Engineer: The target is a YbaK/EbsC family protein from a Chloroflexaceae bacterium.

Target sequence: MTTVYDVILDTLHERGIQFVIHEHNEVRTVAEAQENLPFPVDHLLKTIVFKIKPDRWVLVALRGADLVDYALLAEVLNVRRNQLHTADRDEVAEWFGVEVGSVSPIPTIEDVLVIIDANATDLDVVYCGVGRSDRTLELRLVDLIHITGAQICAIVRDAHDDAER

Starting nanobody, numbered sequentially along the chain: QVQLQESGGGSVQAGGSLRLSCVASGSTSLITKTDWYRQAPGKQRELVAGIFSDGRLDYGDFVKGRFTISRDNAKNTVYLQMDSLKPEDTAVYYCAAVAPDGIHTPYKYWGHGTQVTVSS

A model of the two together, with the target as the first chain:
């Protein structure tokens, strides 16, 4: 039986990408990961599934501590803010076939746009979802960009800009 | 998990005001964004306003200064102050929160909704 996890691993192998799969118990928060897992939490990429109404999907990967500026994202996507929303659990399960908390920036369905936030480009190695809640994928960011065709966009408000408000 | 409960809906004459409340329970410290959405009969659900955990605001296109979102962290409550209400504001108003489940993916969670009816 072929899972999303198996598809992602097959893709990585077929492309000759060097990677590491970290096996771990399920953790509920980034704080728990920092205390209990062997990889640097500040190199984690979280992946948020966005829907552009009525039927387009976007994967947005960014550093765990950062928050997406939804207005900037809408501008980058050239859509109205009201067309764009974060997917709920049922939408993610139905369309991406993964369980809660395991979304990868590597899509396994067609016609999904991938965006990586510009601040993540400071990282050389990243850790991200891989379709199983007890696994984390480690790979070079440049390889992740290559395999996904990701667009690099500034979609997080700069801390300097926050200080000027 | 996060549970959300809306209150404060009701009937009001055009030009009036209402204040909606959304009380969160469960893993509330993990919430990164709380939103108000609305859905009028026969229409799609649309964003009204949102507030991020760091205090930044996210307003929908149509509010134009009539609606204000705010938060009381001590009460785990997000408010929507609605002023100068119009009949077209009649809808079910839903609270929604974005929170992680695991370390890789944030998701949206929905409340049950509260009815707002504005009569002319």
């Amino acid at each position: 039986m072929t899972t999303v996890y198996d598809v992602i691993l097959d893709t990585l192998h077929e492309r000759g990408i060097q990677f590491v799969i970290h096996e771990h118990n399920e953790v509920r928060t980034v704080a728990e990961a920092q205390e209990n897992l062997p990889f640097p939490v500040d190199h984690l990429l979280k992946t948020i599934v966005f829907k552009i109404k009525p039927d387009r999907w976007v994967l947005v990967a960014l550093r765990g501590a950062d928050l997406v500026d939804y207005a900037l994202l809408a501008e980058v996507l050239n859509v109205r803010r009201n067309q764009l929303h974060t997917a709920d659990r049922d939408e993610v399960a139905e369309w991406f076939g993964v369980e809660v908390g395991s979304v990868s920036p590597i899509p396994t369905i067609e016609d999904v746009l991938v965006i990586i936030d510009a601040n993540a480009t400071d990282l050389d190695v990243v850790y991200c979802g891989v379709g199983r809640s007890d696994r984390t994928l480690e790979l070079r960011l440049v390889d992740l960009i290559h395999i996904t065709g990701a667009q690099i966009c500034a979609i997080v408000r700069d801390a300097h800009d926050d200080a000027e408000r | 998990q996060v549970q959300l409960q809306e209150s404060g809906g009701g009937s009001v004459q055009a030009g009036g005001s209402l204040r909606l409340s959304c009380v969160a329970s469960g893993s509330t410290s993990l919430i990164t964004k709380t939103d108000w959405y609305r859905q009028a009969p026969g229409k799609q659900r649309e964003l009204v306003a949102g507030i991020f955990s760091d205090g930044r605001l996210d307003y929908g296109d149509f509010v134009k200064g009539r609606f204000t979102i705010s938060r009381d962290n001590a009460k785990n409550t997000v408010y929507l102050q609605m002023d100068s209400l119009k009949p077209e504001d009649t809808a079910v108003y839903y609270c929604a929160a974005v929170a992680p489940d695991g370390i890789h993916t944030p998701y949206k969670y929905w409340g049950h909704g509260t009815q707002v009816t504005v009569s002319s």

Analyst: All structures and outcomes here are computed predictions, and none has been measured.

Engineer: What does Asp58→Glu do? The binder's Asp58, in CDR2, forms a salt bridge with the target's Arg81.

Analyst: The mutant ranks higher than the start and becomes the best design so far. Glu58 keeps the salt bridge, and the binder's Thr105 gains a hydrogen bond to the backbone of target Gly101. Glutamate carries the same charge one carbon farther out, which may let it reach the arginine more comfortably.

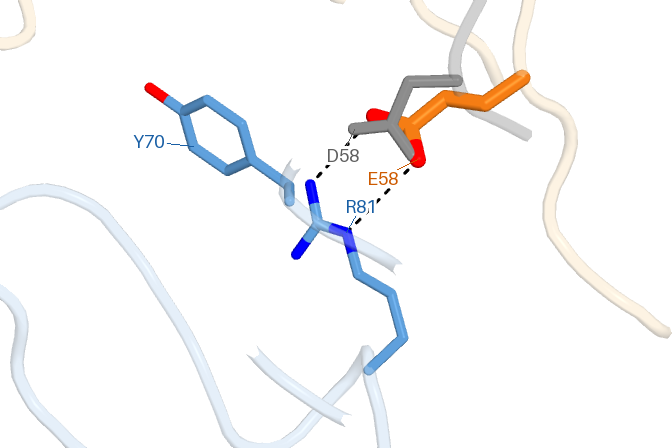
Asp58→Glu near target Tyr70 and Arg81, with the old side chain in gray, the new one in orange and target residues in blue. These views use one predicted model apiece and draw its polar contacts as dashes; the text goes by what most predictions agree on, which may be fewer bonds.

Engineer: What about His104→Phe + Pro106→Asp in CDR3? His104 lies against the target's Cys128, Gly129 and Thr136, hydrogen-bonds to the latter two, and pairs backbone to backbone with target Thr47. Pro106 touches target Lys46 and Ile48.

Analyst: This pair ranks far higher, and both swaps carry forward. Phe104 gives up histidine's side-chain hydrogen bonds but keeps the backbone pairing and extends its contacts to target Leu44 and Tyr127. Asp106 stays against Ile48 and forms a salt bridge with Lys46. A nonpolar ring among hydrophobic neighbors and an acid beside a lysine are both plausible gains, but the credit can't be divided between them.

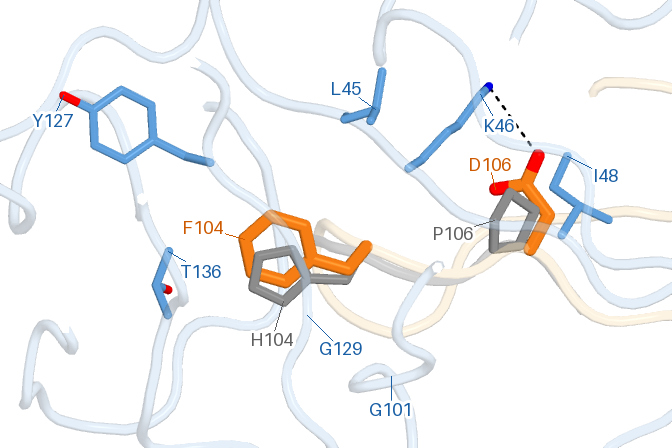
His104→Phe + Pro106→Asp, with target Lys46, Ile48, Tyr127, Gly129 and Thr136.

Engineer: And Phe52→Met? In the best design so far, this CDR2 ring rests against the target's Tyr70.

Analyst: The calculation favors it, so Met52 stays. It touches target Leu67 as well as Tyr70. A flexible hydrophobic chain may settle between the two more easily than the phenylalanine ring does.

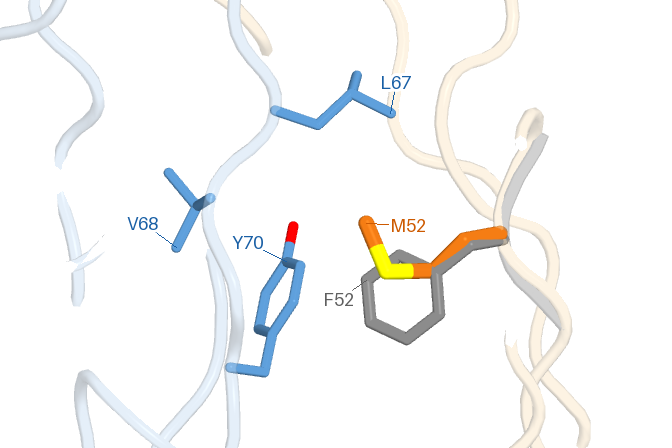
Phe52→Met, with target Leu67, Val68 and Tyr70.

Engineer: How does Asp101→Glu fare? The binder's Asp101, in CDR3, makes salt bridges with the target's Arg28 and Arg89 and touches its Val100.

Analyst: The ranking is about the same, and Asp101 remains. Glutamate keeps the Arg89 bridge and the Val100 contact but loses Arg28, while the binder's Tyr109 comes away from Arg89. Extra reach seems to offer nothing here, and the Arg28 bridge looks dispensable.

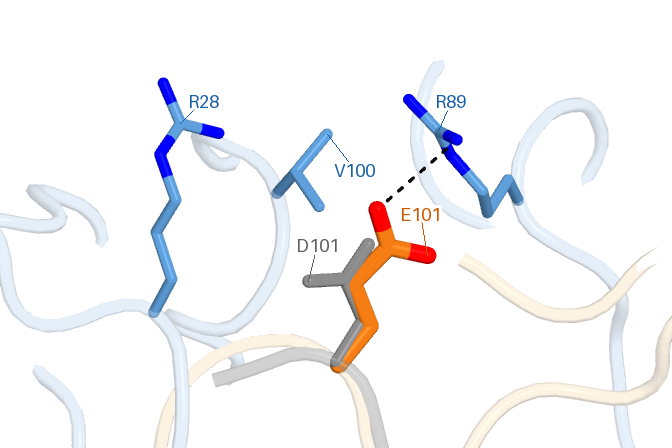
Asp101→Glu, with target Arg28, Arg89 and Val100.

Engineer: What happens with Tyr107→Leu? This CDR3 tyrosine sits against the target's Arg89, Val92 and Val100 and hydrogen-bonds to the backbone of target Gly101.

Analyst: It comes out roughly level, so the tyrosine is kept. Leu107 still touches Arg89 and Val92, but loses Val100 and the hydrogen bond. The binder's Asp101 now bonds to that glycine, which may compensate. A nonpolar side chain appears to be enough, even without a ring or hydroxyl.

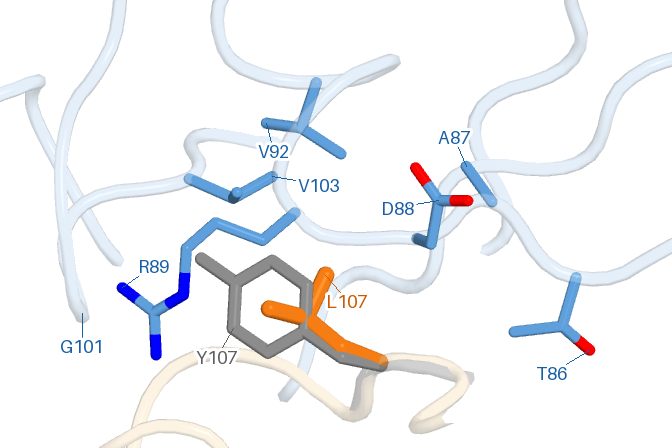
Tyr107→Leu, with target Arg89, Val92, Gly101 and neighboring residues.

Engineer: What about Thr105→Ser, also in CDR3? The threonine touches the target's Gly101 and Val103 and hydrogen-bonds to the Val103 backbone.

Analyst: The calculation has no clear preference, and Thr105 stays. Serine preserves those contacts and adds a hydrogen bond to the backbone of target Ser102. Threonine's methyl group therefore seems to matter little when a small side chain still offers a hydroxyl to this loop.

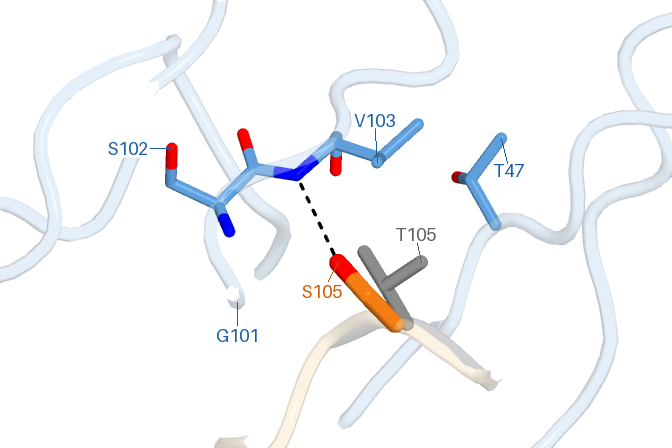
Thr105→Ser, with target Thr47, Gly101, Ser102 and Val103.

Engineer: And Thr105→Leu, replacing that same threonine beside target Gly101 and Val103?

Analyst: That mutant ranks lower and is dropped. Leu105 touches only Val103 and has no hydroxyl to bond with its backbone. The binder's Tyr107 also loses its hydrogen bond to target Gly101. New bonds form elsewhere, including one from the binder's Asp106 to the backbone of target Thr47, but they apparently don't make up for it. Leucine is probably too bulky or too nonpolar for a spot so close to the target's main chain.

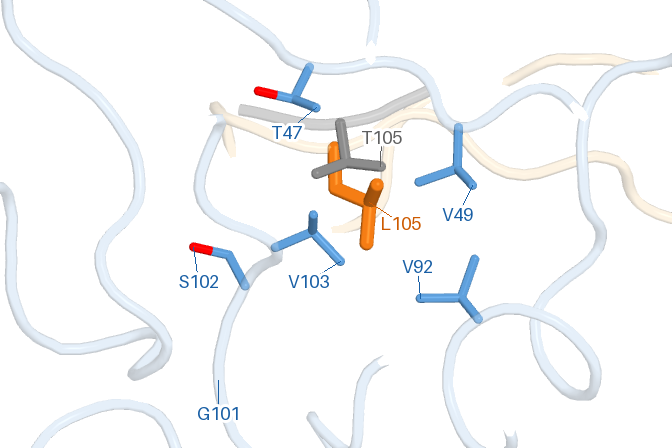
Thr105→Leu, with target Thr47, Val92, Gly101, Ser102 and Val103.

Engineer: How about Arg56→Lys in CDR2? The arginine forms a salt bridge with the target's Asp69 and also lies against target Arg157, which has the same charge.

Analyst: Little changes in the ranking, so Arg56 is retained. Lysine loses the Asp69 bridge and remains a positive charge next to Arg157. Meanwhile the binder's Asp54 forms a salt bridge with Arg157, and Met52 touches it too. The losses and gains may simply cancel.

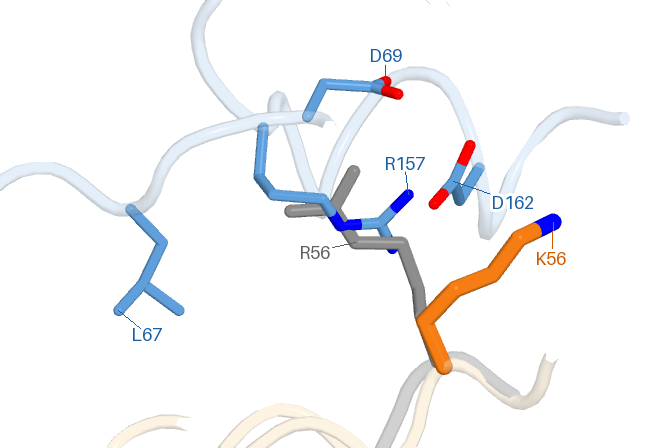
Arg56→Lys, with target Leu67, Asp69, Arg157 and Asp162.

Engineer: What does Tyr107→Ile + Tyr109→Thr do? Both CDR3 tyrosines touch the target's Arg89, and Tyr107 also contacts target Val92, Val100 and Gly101.

Analyst: This mutant ranks about even with the best design so far, and neither swap is adopted. Ile107 lies against target Asp88, Arg89 and Val100, while Thr109 has no lasting contact with the target. As with leucine, an aliphatic side chain seems acceptable at 107. The Tyr109 contact may be expendable, though the pairing could hide opposing effects.

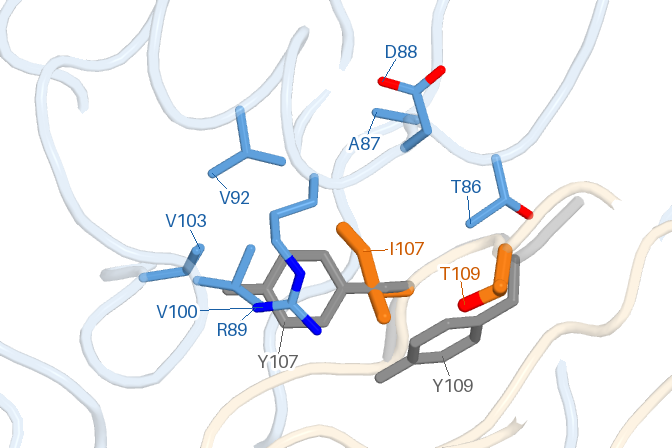
Tyr107→Ile + Tyr109→Thr, with target Asp88, Arg89, Val92 and Val100.

Engineer: And Met52→Tyr + Lys108→Asn? Met52 touches the target's Leu67 and Tyr70. Lys108, in CDR3, lies along target Thr86 and Asp88 and makes a backbone hydrogen bond with target Ala87.

Analyst: Together they leave the ranking essentially unchanged, so Met52 and Lys108 remain. Tyr52 trades Leu67 for target Asp69, stays against Tyr70 and hydrogen-bonds to its backbone, which might offset the lost hydrophobic contact. Asn108 loses Asp88 but keeps Thr86 and the Ala87 bond. That bond runs between main chains, which may explain why a different side chain can be accommodated.

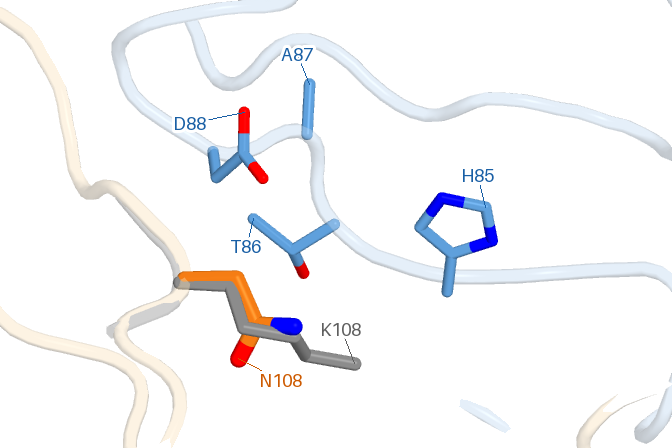
Lys108→Asn, with target His85, Thr86, Ala87 and Asp88.

Engineer: What about Phe104→Arg? The binder's ring contacts target Leu44, Tyr127, Cys128, Gly129 and Thr136, and its backbone pairs with Thr47.

Analyst: The calculation disfavors it, and Phe104 stays. Arginine keeps the backbone pairing and the Gly129 contact, and hydrogen-bonds to target His24, Thr136 and the Arg135 backbone. However, it leaves Leu44, Tyr127 and Cys128. Polar bonds seem a poor exchange for that hydrophobic contact. This supports a role for phenylalanine in the earlier gain, without showing how much Asp106 contributes.

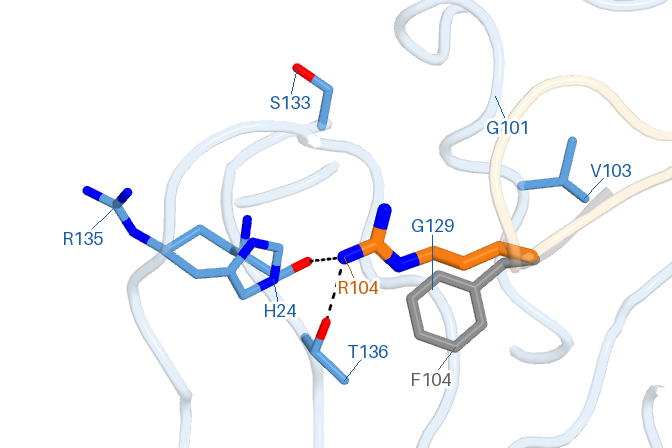
Phe104→Arg, with target His24, Gly129, Arg135 and Thr136.

Engineer: How does Tyr107→Asp turn out? Again, the tyrosine touches the target's Arg89, Val92 and Val100 and bonds to its Gly101.

Analyst: It ranks lower, so it isn't kept. Asp107 forms a salt bridge with Arg89 and still touches Val100, but loses Val92 and the glycine bond. The binder's Val98 also leaves target Thr86, and its Asp101 leaves target Val100. Placing a charge beside the valines probably costs more in lost hydration and packing than the salt bridge returns.

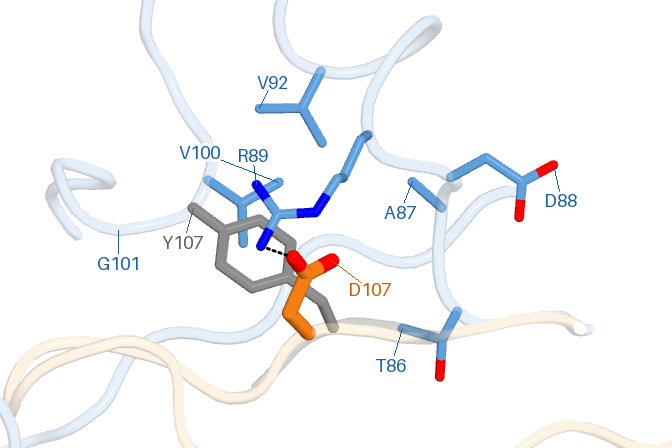
Tyr107→Asp, with target Arg89, Val92, Val100 and Gly101.

Engineer: And Tyr107→His, in that same spot among target Arg89, Val92, Val100 and Gly101?

Analyst: Histidine is disfavored as well, leaving Tyr107 in place. It touches Arg89 and Val100, with no Val92 contact or Gly101 bond, and the binder's Val98 and Asp101 lose the same contacts as with aspartate. The isoleucine mutant also lacks Val92 and that bond yet holds its rank, so those losses alone don't explain the drop. Across these variants, hydrophobic character seems to matter more than having a ring.

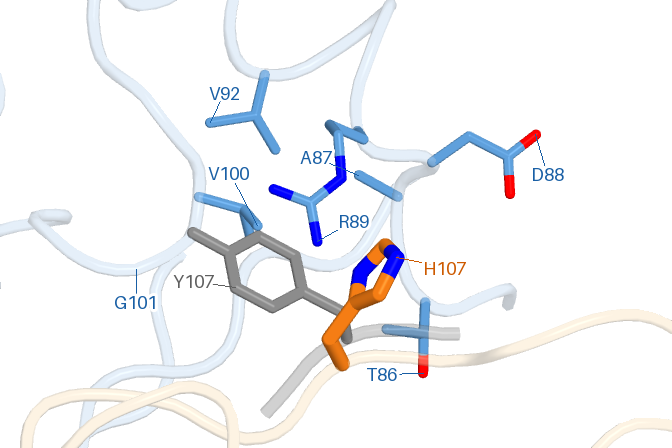
Tyr107→His, with target Arg89, Val92, Val100 and Gly101.

Engineer: What about Asp101→Thr? The binder's aspartate bridges to target Arg28 and Arg89 and rests against Val100.

Analyst: The mutant ranks about the same, and Asp101 carries on. Threonine forms neither salt bridge and only grazes target Val100 and Gly101. The contacts don't explain why so little is lost. Taken with the glutamate result, it suggests that these bridges add little net predicted binding strength, perhaps because water competes well for the charges.

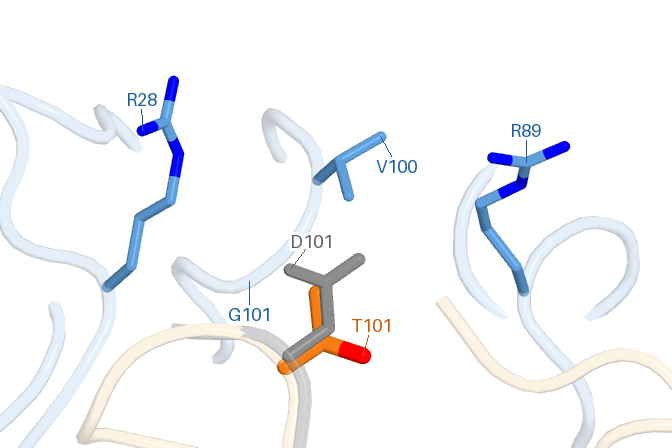
Asp101→Thr, with target Arg28, Arg89, Val100 and Gly101.

Engineer: What happens with Thr105→Ile + Lys108→Phe? Thr105 touches the target's Gly101 and Val103 and bonds to the Val103 backbone. Lys108 contacts target Thr86 and Asp88 and pairs with the Ala87 backbone.

Analyst: This pair ranks far lower and is discarded. Ile105 keeps Gly101 and Val103 and reaches target Val92, but loses the hydrogen bond. Phe108 keeps Thr86 and the Ala87 pairing while losing Asp88. The binder's Val98, Phe104 and Tyr109 also lose contacts. The result fits the leucine mutant's suggestion that 105 suits a small hydroxyl-bearing residue, but Phe108 could account for some or much of the drop.

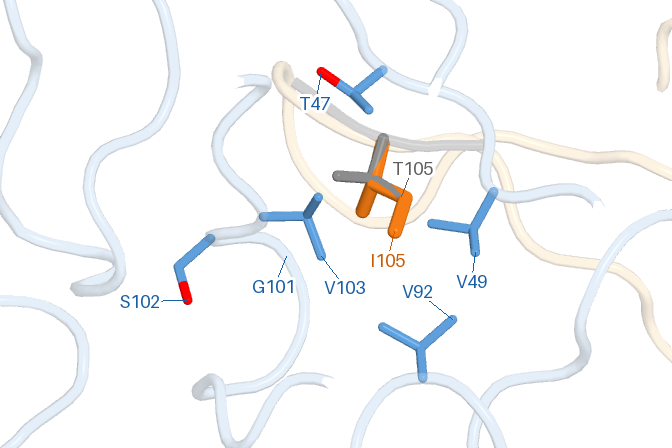
Thr105→Ile, with target Thr47, Val92, Gly101, Ser102 and Val103.

Engineer: Which design is best overall?

Analyst: The one carrying Phe52→Met + Asp58→Glu + His104→Phe + Pro106→Asp. It ranks far higher than the start, and its interface is predicted with confidence.

Final sequence: QVQLQESGGGSVQAGGSLRLSCVASGSTSLITKTDWYRQAPGKQRELVAGIMSDGRLEYGDFVKGRFTISRDNAKNTVYLQMDSLKPEDTAVYYCAAVAPDGIFTDYKYWGHGTQVTVSS

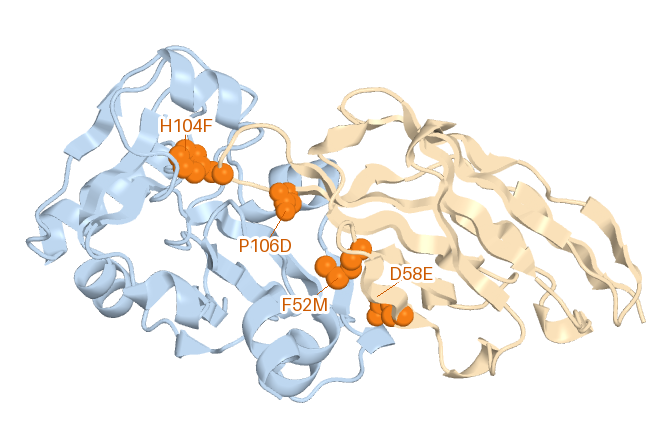
The final complex, with the target in pale blue, the binder in pale orange and side chains that differ from the start as orange spheres.

Engineer: So what does this target want from a binder?

Analyst: The predictions favor an interface carried mainly by CDR3. Its backbone pairs with target Arg28, Thr47 and Ala87, and its Ile103, never varied here, nestles against target Val27, Val30, Ala33 and Leu44. The favored side chains are phenylalanine at 104, against target Leu44 and Tyr127, together with aspartate at 106, beside target Lys46. Position 105 suits threonine or serine, and 107 suits tyrosine, leucine or probably isoleucine.

In CDR2, the predictions favor methionine over phenylalanine at 52, near target Leu67 and Tyr70, and glutamate over aspartate at 58, facing target Arg81. Positions 56 and 101 tolerate the swaps tried.

They argue against arginine at 104, aspartate or histidine at 107, and bulky nonpolar residues at 105, particularly isoleucine combined with phenylalanine at 108. At 104 and 107, a new hydrogen bond or salt bridge is not predicted to repay the loss of hydrophobic contact.